Q: What surface does this 66-residue minibinder cover on its target, the prolyl 4-hydroxylase alpha subunit Fe(2+) 2OG dioxygenase domain-containing protein from Prochlorococcus marinus?

Target sequence: MNIITKIPPVTPFIEVKLDKEIIDYLWKIINNSKTENINHKQYLAGNISKSYLLKDINNFFFESVCVPLITNFRHNNLGIDPNTVNLSFKNDRKISFKLTSLWVNYQYKTEFNPFHDHGGIYSFAIWLKIPYDSKEQQTLPIFEDMDDKNKKAGDFEFEYHDSLGGIRNISYKLSKSYEGTMLFFPAKLRHCVYPFYGTDEPRISIAGNLNYYLVD

Starting binder: GPKRDLEMETDLEVLTREGAEDFLREYFYFSDKDLAKATIDIDKDKGIVTVIIGDSKLIITQLEEN

Folding the sequences together gives this model.
Amino acid sequence: MNIITKIPPVTPFIEVKLDKEIIDYLWKIINNSKTENINHKQYLAGNISKSYLLKDINNFFFESVCVPLITNFRHNNLGIDPNTVNLSFKNDRKISFKLTSLWVNYQYKTEFNPFHDHGGIYSFAIWLKIPYDSKEQQTLPIFEDMDDKNKKAGDFEFEYHDSLGGIRNISYKLSKSYEGTMLFFPAKLRHCVYPFYGTDEPRISIAGNLNYYLVD
Amino acid sequence: GPKRDLEMETDLEVLTREGAEDFLREYFYFSDKDLAKATIDIDKDKGIVTVIIGDSKLIITQLEEN
């Protein structure tokens, strides 16, 4: 028998561990946002105590991180941006991206984001502080007698359609070791973060969105 | 800023003011302020939307369904 398995193309997402220089920069702009205190909560889904808009100084994060990740995504996606199946550009050399939103979330125990997506082309999430280990969350009394696959406290999760239209999930068991991790993904890729328990320290994350733009 | 002169086609509904505005918000992150600055011309007979904002121009042709 000559058995050949074929896999249809799927839209990727990217996981990267950010360098210390980038992490230090992100903490710097977080500290700047505390003095401006521009609230971002009204644009978010879920239960969040604090969220602030961040300013990307001199486009440093966009140029140093977002542009390389967009390039990598397109390379692995047949040269195509996600969310553009209904669009066809005639002169695509003039297409440019803008980091249209960049914000920090402070989530305390019980707080979460339900499954949602974003407008635009690309989105990302970065964890700067995760004050728990997934093993601690897995042993919570509320999970007694549950199957391990259903114990989701503290997790980040993608939801996607497989090639047959079935709903699938990819789970990230968040722990302190994920501090400095960035997920970069299609804006329309549905995702959530589950509530966590057992600590009074916040989970601190940065998120953002990238769109096409016409005006500088 | 640099001039943008884009041409595109779509099967999305853009030939109403609301449809054109929703498209610009979704894909180009237009604010209410950007929409107020923009000139949006909808030619339903030709199936063309022309958007002018600052030094930028976007032409959108709506494709017919087969």
């Amino acid at each position: 028998m000559n058995i050949i398995t074929k896999i249809p193309p799927v839209t990727p997402f990217i996981e990267v561990k950010l360098d210390k220089e980038i992490i230090d920069y992100l903490w710097k702009i977080i500290n700047n946002s505390k003095t401006e205190n521009i609230n971002h909560k009204q644009y978010l889904a879920g239960n969040i105590s604090k969220s602030y808009l961040l300013k990307d100084i001199n486009n440093f994060f966009f140029e140093s991180v977002c542009v390389p990740l967009i390039t990598n995504f397109r390379h692995n996606n047949l040269g195509i941006d996600p969310n553009t199946v209904n669009l066809s550009f005639k002169n695509d050399r003039k297409i440019s991206f803008k980091l249209t939103s960049l914000w920090v979330n402070y989530q305390y125990k019980t707080e979460f984001n339900p499954f949602h997506d974003h407008g635009g082309i690309y989105s990302f999430a970065i964890w700067l502080k995760i004050p728990y280990d997934s093993k601690e969350q897995q042993t919570l009394p509320i999970f007694e007698d549950m199957d391990d696959k259903n114990k989701k406290a503290g997790d980040f999760e993608f939801e996607y359609h497989d090639s047959l239209g079935g709903i699938r999930n990819i789970s990230y068991k968040l722990s302190k070791s994920y501090e400095g991790t960035m997920l970069f993904f299609p804006a329309k890729l549905r995702h959530c973060v589950y509530p966590f328990y057992g600590t009074d320290e916040p989970r601190i994350s940065i998120a953002g969105n990238l769109n096409y733009y016409l005006v500088d | 800023g640099p001039k943008r002169d884009l041409e595109m086609e779509t099967d999305l509904e853009v030939l109403t003011r609301e449809g054109a505005e929703d498209f610009l918000r979704e894909y180009f992150y237009f604010s209410d302020k950007d929409l107020a600055k923009a000139t949006i011309d909808i030619d339903k007979d030709k199936g063309i939307v022309t958007v002018i904002i600052g030094d930028s121009k976007l032409i959108i042709t709506q494709l017919e369904e087969n």

A: It covers the target strands carrying L87 to F89 and N211 to L214, plus nearby loops. The binder's first strand pairs with the former, and its helix reaches across both. Residues numbered above 66 are always the target's. Every structure and binding outcome here is computed from a model, not measured. Each mutant is compared with the baseline, the best design so far.

Q: Does the L12V, F23W, F28H mutant outperform the starting binder?

A: No, it is predicted to underperform badly. Binder L12 originally rests on target N86, F23 on L87, and F28 on Y212, Y213 and L214. The mutant cannot be placed reliably, so its contacts are unknown.

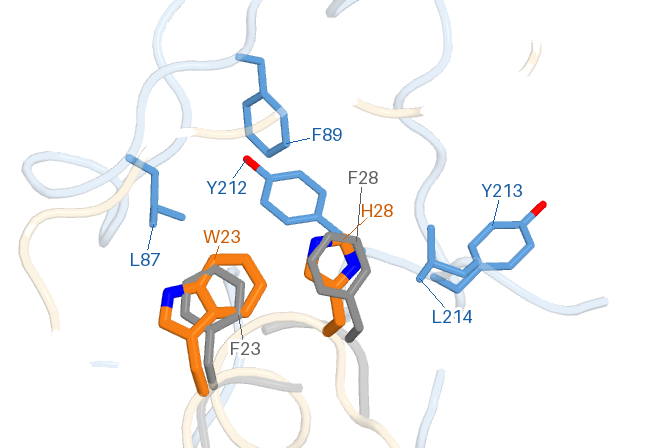
F28H and F23W are overlaid on the baseline pose near target L87 and Y212, with old side chains gray, new ones orange and target residues blue. Only one of the repeated predictions is pictured each time, with dashes for its possible hydrogen bonds; the text follows the consensus of the predictions, so the two can differ.

Q: Does R4K with Y29D bind less well?

A: No, it is predicted to bind better, and becomes the baseline. K4 still lies against target Y213 and L214 but lacks arginine's salt bridge to D216. D29 stays against T100 and N211 without tyrosine's hydrogen bond to the T100 backbone. These losses do not explain the gain.

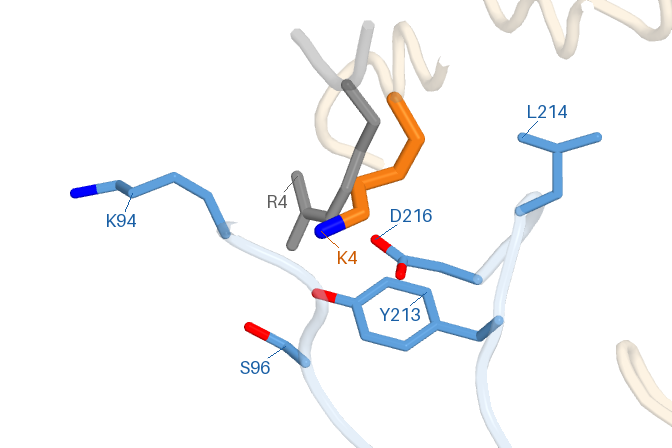
R4K is shown near target Y213, L214 and D216.

Q: Do D5T, D29G and I53F enhance affinity?

A: Yes, predicted affinity is enhanced, and all three carry forward. T5 grazes target N91 and R93, where D5 has no stable contact. G29 trades packing for a backbone hydrogen bond to N211, and F53 meets L214 and D216 instead of L214 and V215. Binder E9 and E26 gain hydrogen bonds to target S88 and N83, while S56 loses its bond to L214. No single replacement can take the credit.

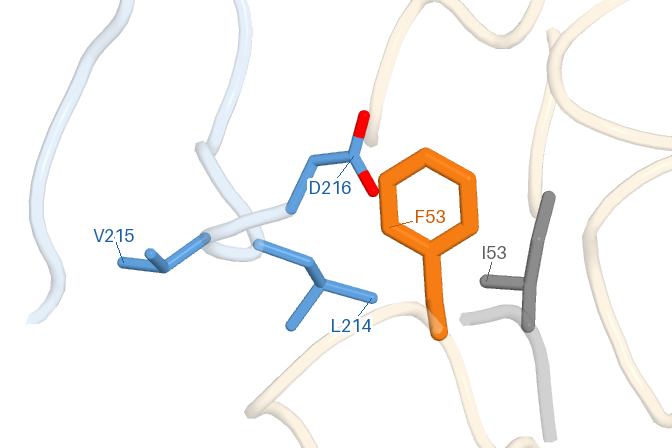
I53F is shown beside target L214, V215 and D216.

Q: Should T5Q with L6F bind worse than the baseline?

A: Yes, it is expected to bind worse. In the first strand, Q5 loses threonine's light contacts. L6 sits against target F89, R93 and I95, whereas F6 meets I95 and L214. The new hydrogen bonds from binder E9 and E26 disappear, so the larger ring may shift the binder.

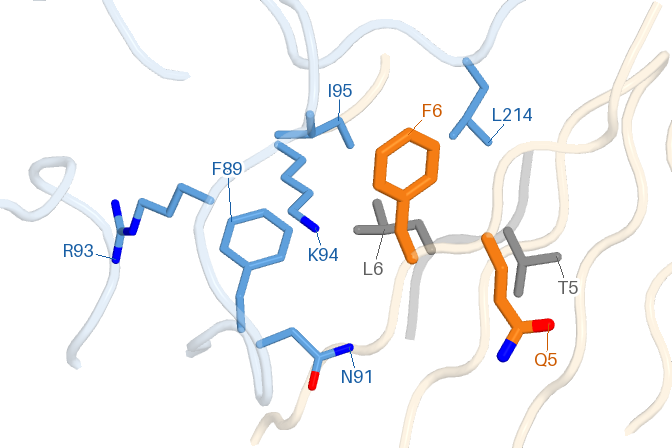
L6F and T5Q are shown near target F89, N91, I95 and L214.

Q: Could K4R, Y27F, F53D and L58F give a tighter hold?

A: Yes, the modelled hold is tighter, making this the baseline. Where K4 only brushes target S96, R4 lies along L214 to D216 and restores the salt bridge. In the helix, F27 loses I121 but keeps N83, L87 and the backbone bond to Y212. D53 leaves the interface, while F58 keeps leucine's contact with L214. Charge pairing and nonpolar cover for L214 may both help, though neither is isolated.

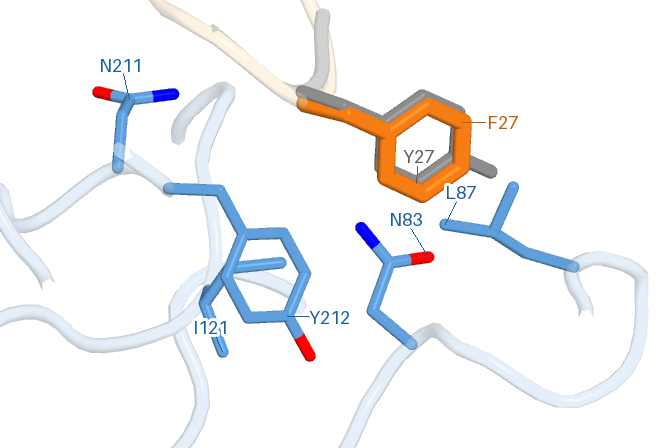
Y27F is shown among target N83, L87, I121 and Y212.

Q: Is R4K, L12F, F27P an upgrade or a downgrade?

A: A large predicted downgrade. K4 swaps the salt bridge for a hydrogen bond to the target's L214 backbone, and F12 stays on N86. P27 still bonds to Y212 but leaves N83 and L87. Lysine at position 4 appears in earlier improved designs, so suspicion falls more on proline, which removes the aromatic ring and can distort a helix.

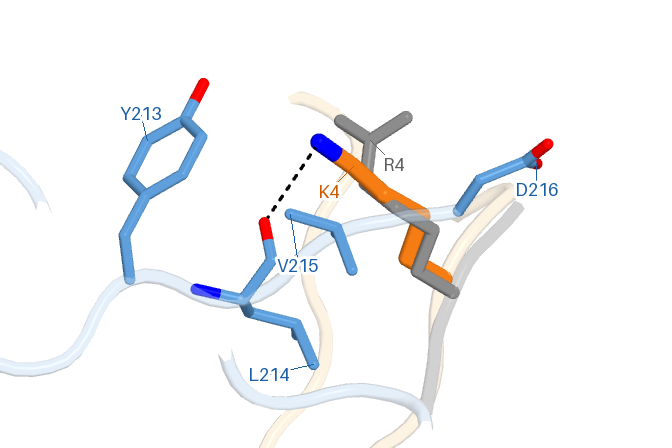
R4K is shown beside target L214, V215 and D216.

Q: Does M8T, E9L, R25T, E26Q outperform the baseline?

A: No, it falls far short in the prediction, with no dependable pose. In the baseline, M8 lies on target L87 and F89, E9 lies on K90, R25 grazes N211, and E26 forms a salt bridge with K188. Shortening the methionine and neutralizing the glutamates could both be costly.

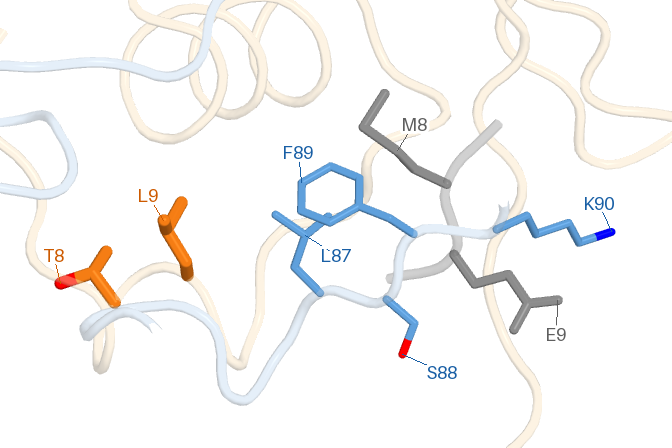
E9L and M8T are overlaid on the baseline pose along target L87 to K90.

Q: Does E9K with D11E bind less well?

A: Yes, far less well by prediction, and its placement is uncertain. Binder E9 pairs with the target's S88 backbone and touches K90, which might repel a lysine. D11 hydrogen-bonds to N86, a fit that the longer glutamate may spoil.

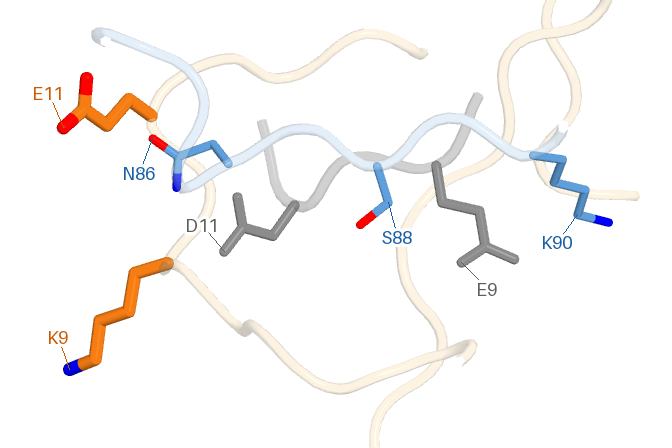
E9K and D11E are overlaid on the baseline pose near target N86, S88 and K90.

Q: Do E9S, L12Q, F27Y and G29D enhance affinity?

A: No, computed affinity is greatly diminished. S9 keeps the strand pairing but loses target K90, and Q12 loses N86. Y27 adds a hydrogen bond to the N83 backbone and D29 settles on T100, while binder E26 loses its bond to N83. Y27 and D29 both occur in an earlier baseline, which tentatively points to positions 9 and 12.

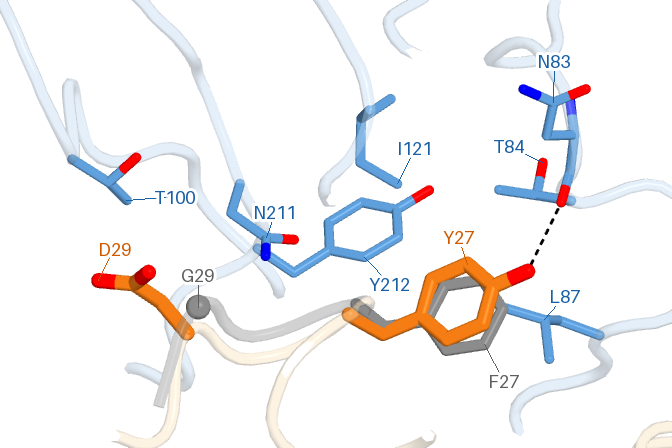
F27Y and G29D are shown near target N83, L87, T100 and Y212.

Q: Should R4Q, T5V, L15T bind worse?

A: Yes, it is expected to be much worse. Q4 touches target K94 and L214 but has no charge to pair with D216, a plausible cost. V5 loses threonine's glancing contacts, and loop position 15 has no lasting contact before or after.

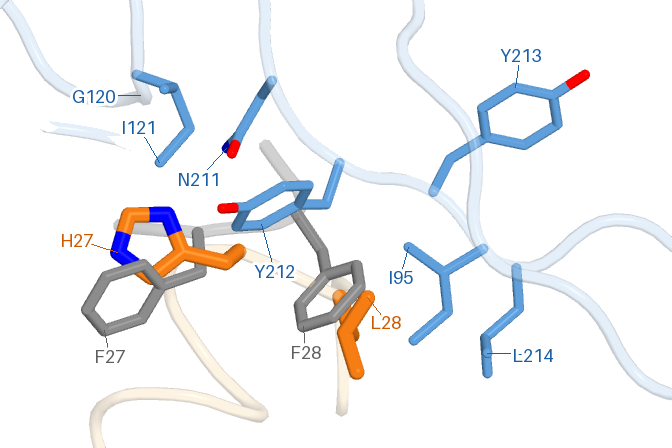
F27H and F28L are overlaid on the baseline pose near target I121 and Y212.

Q: Those are replacements at positions 4, 5 and 15. Could the mutant that precedes them in the series, E9L, F27H, F28L, S56K, give a tighter hold than the same baseline?

A: No, the predicted hold is far looser, and no pose is trustworthy. Baseline F27 and F28 cover target L87 and Y212, E9 touches K90, and S56 skims L214. A polar histidine and a smaller leucine may cover that nonpolar surface poorly. Like R4Q, T5V, L15T, this mutant is not carried forward.

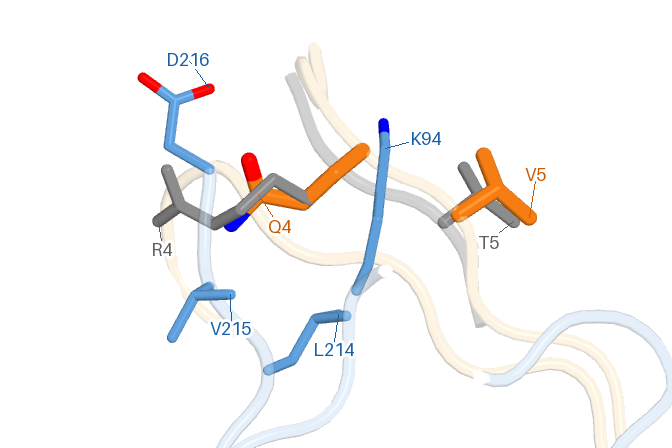
R4Q and T5V are shown near target K94, L214 and D216.

Q: Is E9T with S56I an upgrade or a downgrade?

A: A steep downgrade in the model. T9 preserves glutamate's contacts with target S88 and K90, but not its charge. I56 presses on L214, which serine only skims, and binder F58 loses that contact. Either weaker attraction to K90 or crowding at L214 could be responsible.

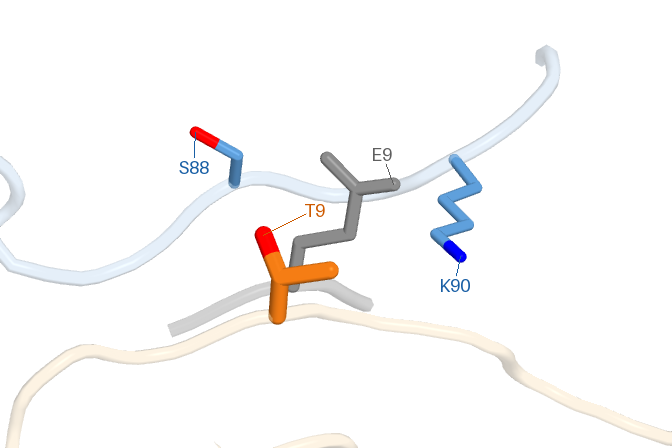
E9T is shown beside target S88 and K90.

Q: Does D11P with E26A outperform the baseline?

A: No, it is predicted to underperform by a wide margin. P11 touches target N86 without aspartate's hydrogen bond. A26 keeps the backbone bond to G120 but loses the K188 salt bridge and N83 hydrogen bond. This suggests that the polar side chains supply something backbone contact cannot replace.

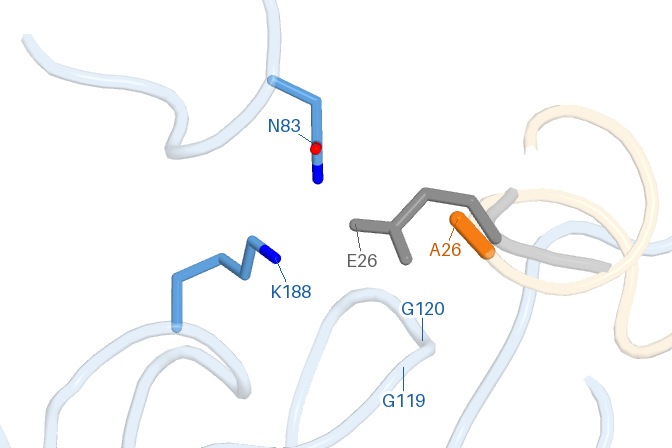
E26A is shown near target N83, G120 and K188.

Q: Does E9I, L12I, R25L, E26W bind less well?

A: Yes, computed binding is far weaker, and the new contacts cannot be trusted. The glutamates facing target K90 and K188 both become hydrophobic, probably sacrificing charge attraction. The replacements at L12, beside target N86, and R25, near N211, may also contribute.

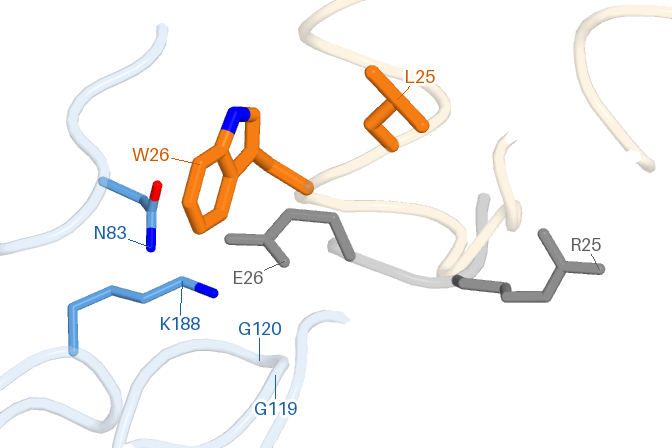
E26W and R25L are shown near target N83, G120 and K188.

Q: Do L6F, E7R, D11E and E26D enhance affinity?

A: No, predicted affinity drops sharply, with no convincing pose. Baseline L6 fits among target F89, I95 and L214, and E7 pairs with the backbone of K90, whose charge may repel arginine. The two acid swaps preserve charge but alter the reach toward N86 and K188.

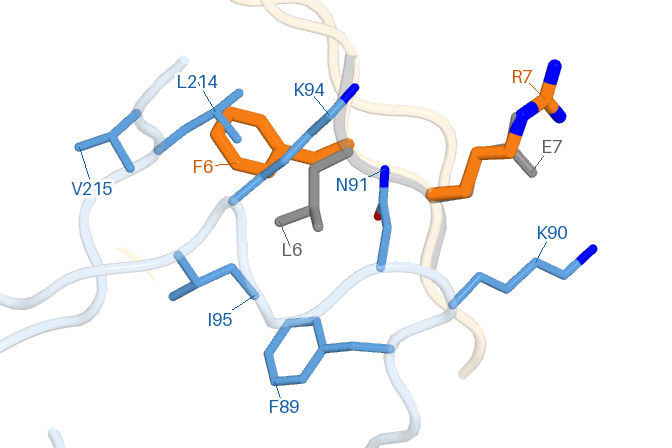
L6F and E7R are overlaid on the baseline pose near target F89, K90 and I95.

Q: Should D11K, L12D, F28Y, K57L bind worse?

A: Yes, it is expected to be far worse, and its position is unresolved. Baseline D11 and L12 hold target N86, F28 rests on Y212, and K57 brushes L214. Reversing one loop charge and adding another may disrupt the fit around N86.

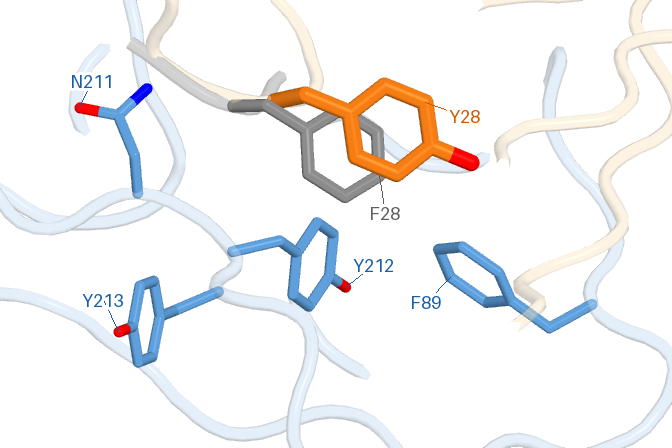
F28Y is overlaid on the baseline pose near target F89, Y212 and Y213.

Q: Could K3H, R4H, M8S and L12T tighten the hold?

A: No, the modelled hold is much looser, without a reliable arrangement. K3 has no regular partner, but R4 pairs with target D216, M8 covers L87 and F89, and L12 meets N86. The shorter replacements may fail to reach these partners.

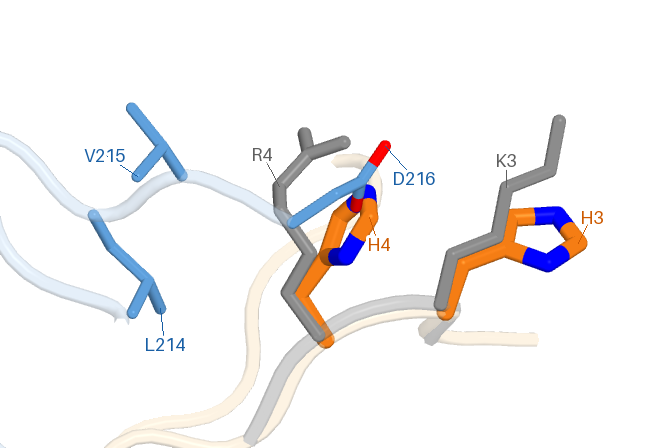
R4H and K3H are overlaid on the baseline pose near target L214 to D216.

Q: Is R4N, L6H, M8T, F27H an upgrade or a downgrade?

A: A severe predicted downgrade, with no credible pose. It removes the charge facing target D216 and puts polar groups where L6, M8 and F27 cover L87, F89 and I95, likely weakening the hydrophobic center of the interface.

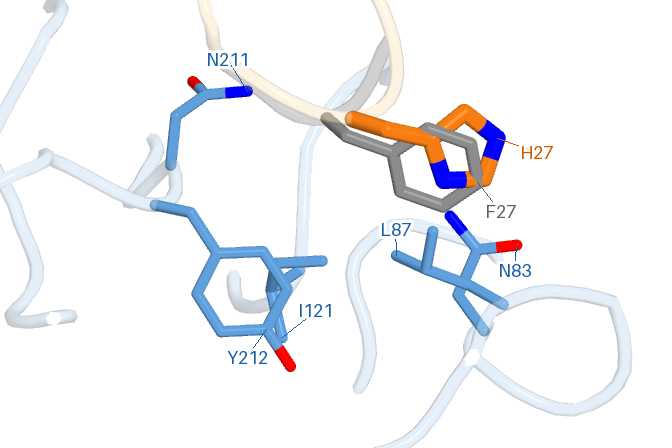
F27H is overlaid on the baseline pose near target N83, L87 and Y212.

Q: Which design ranks highest overall?

A: The K4R, Y27F, F53D, L58F mutant, which has a confidently modelled interface and is predicted to bind far better than the start. Its net replacements are D5T, Y27F, Y29G, I53D and L58F.

Its sequence: GPKRTLEMETDLEVLTREGAEDFLREFFGFSDKDLAKATIDIDKDKGIVTVIDGDSKFIITQLEEN

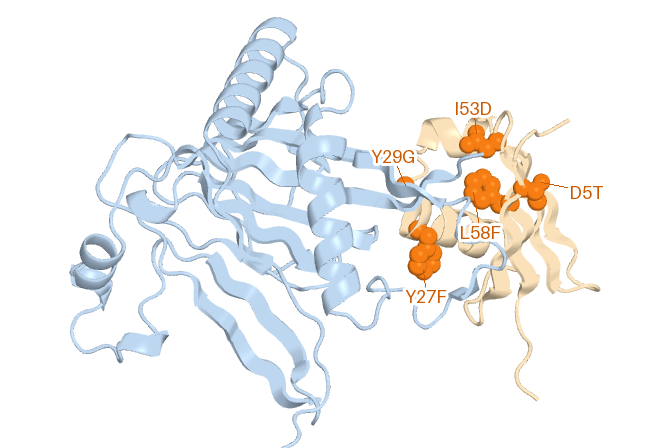
The whole final complex shows the target in pale blue and the binder in pale orange, with side chains that differ from the start as orange spheres.

Q: What does this target want from a binder?

A: The predictions favor a strand that pairs with target S88 and K90, with binder L6 and M8 covering the nonpolar patch of L87, F89 and I95. They favor phenylalanines at binder positions 23, 27, 28 and 58, against target L87, Y212 and L214. Around that core, binder R4 pairs with D216, E26 pairs with K188, E7 and E9 lie beside K90, and D11 and L12 hold N86.

Because the replacements come in groups, individual preferences remain inferences. Still, the predictions argue against neutralizing or reversing those charges, changing the length of the acids at 11 and 26, putting proline in the helix, or making the hydrophobic core smaller or more polar.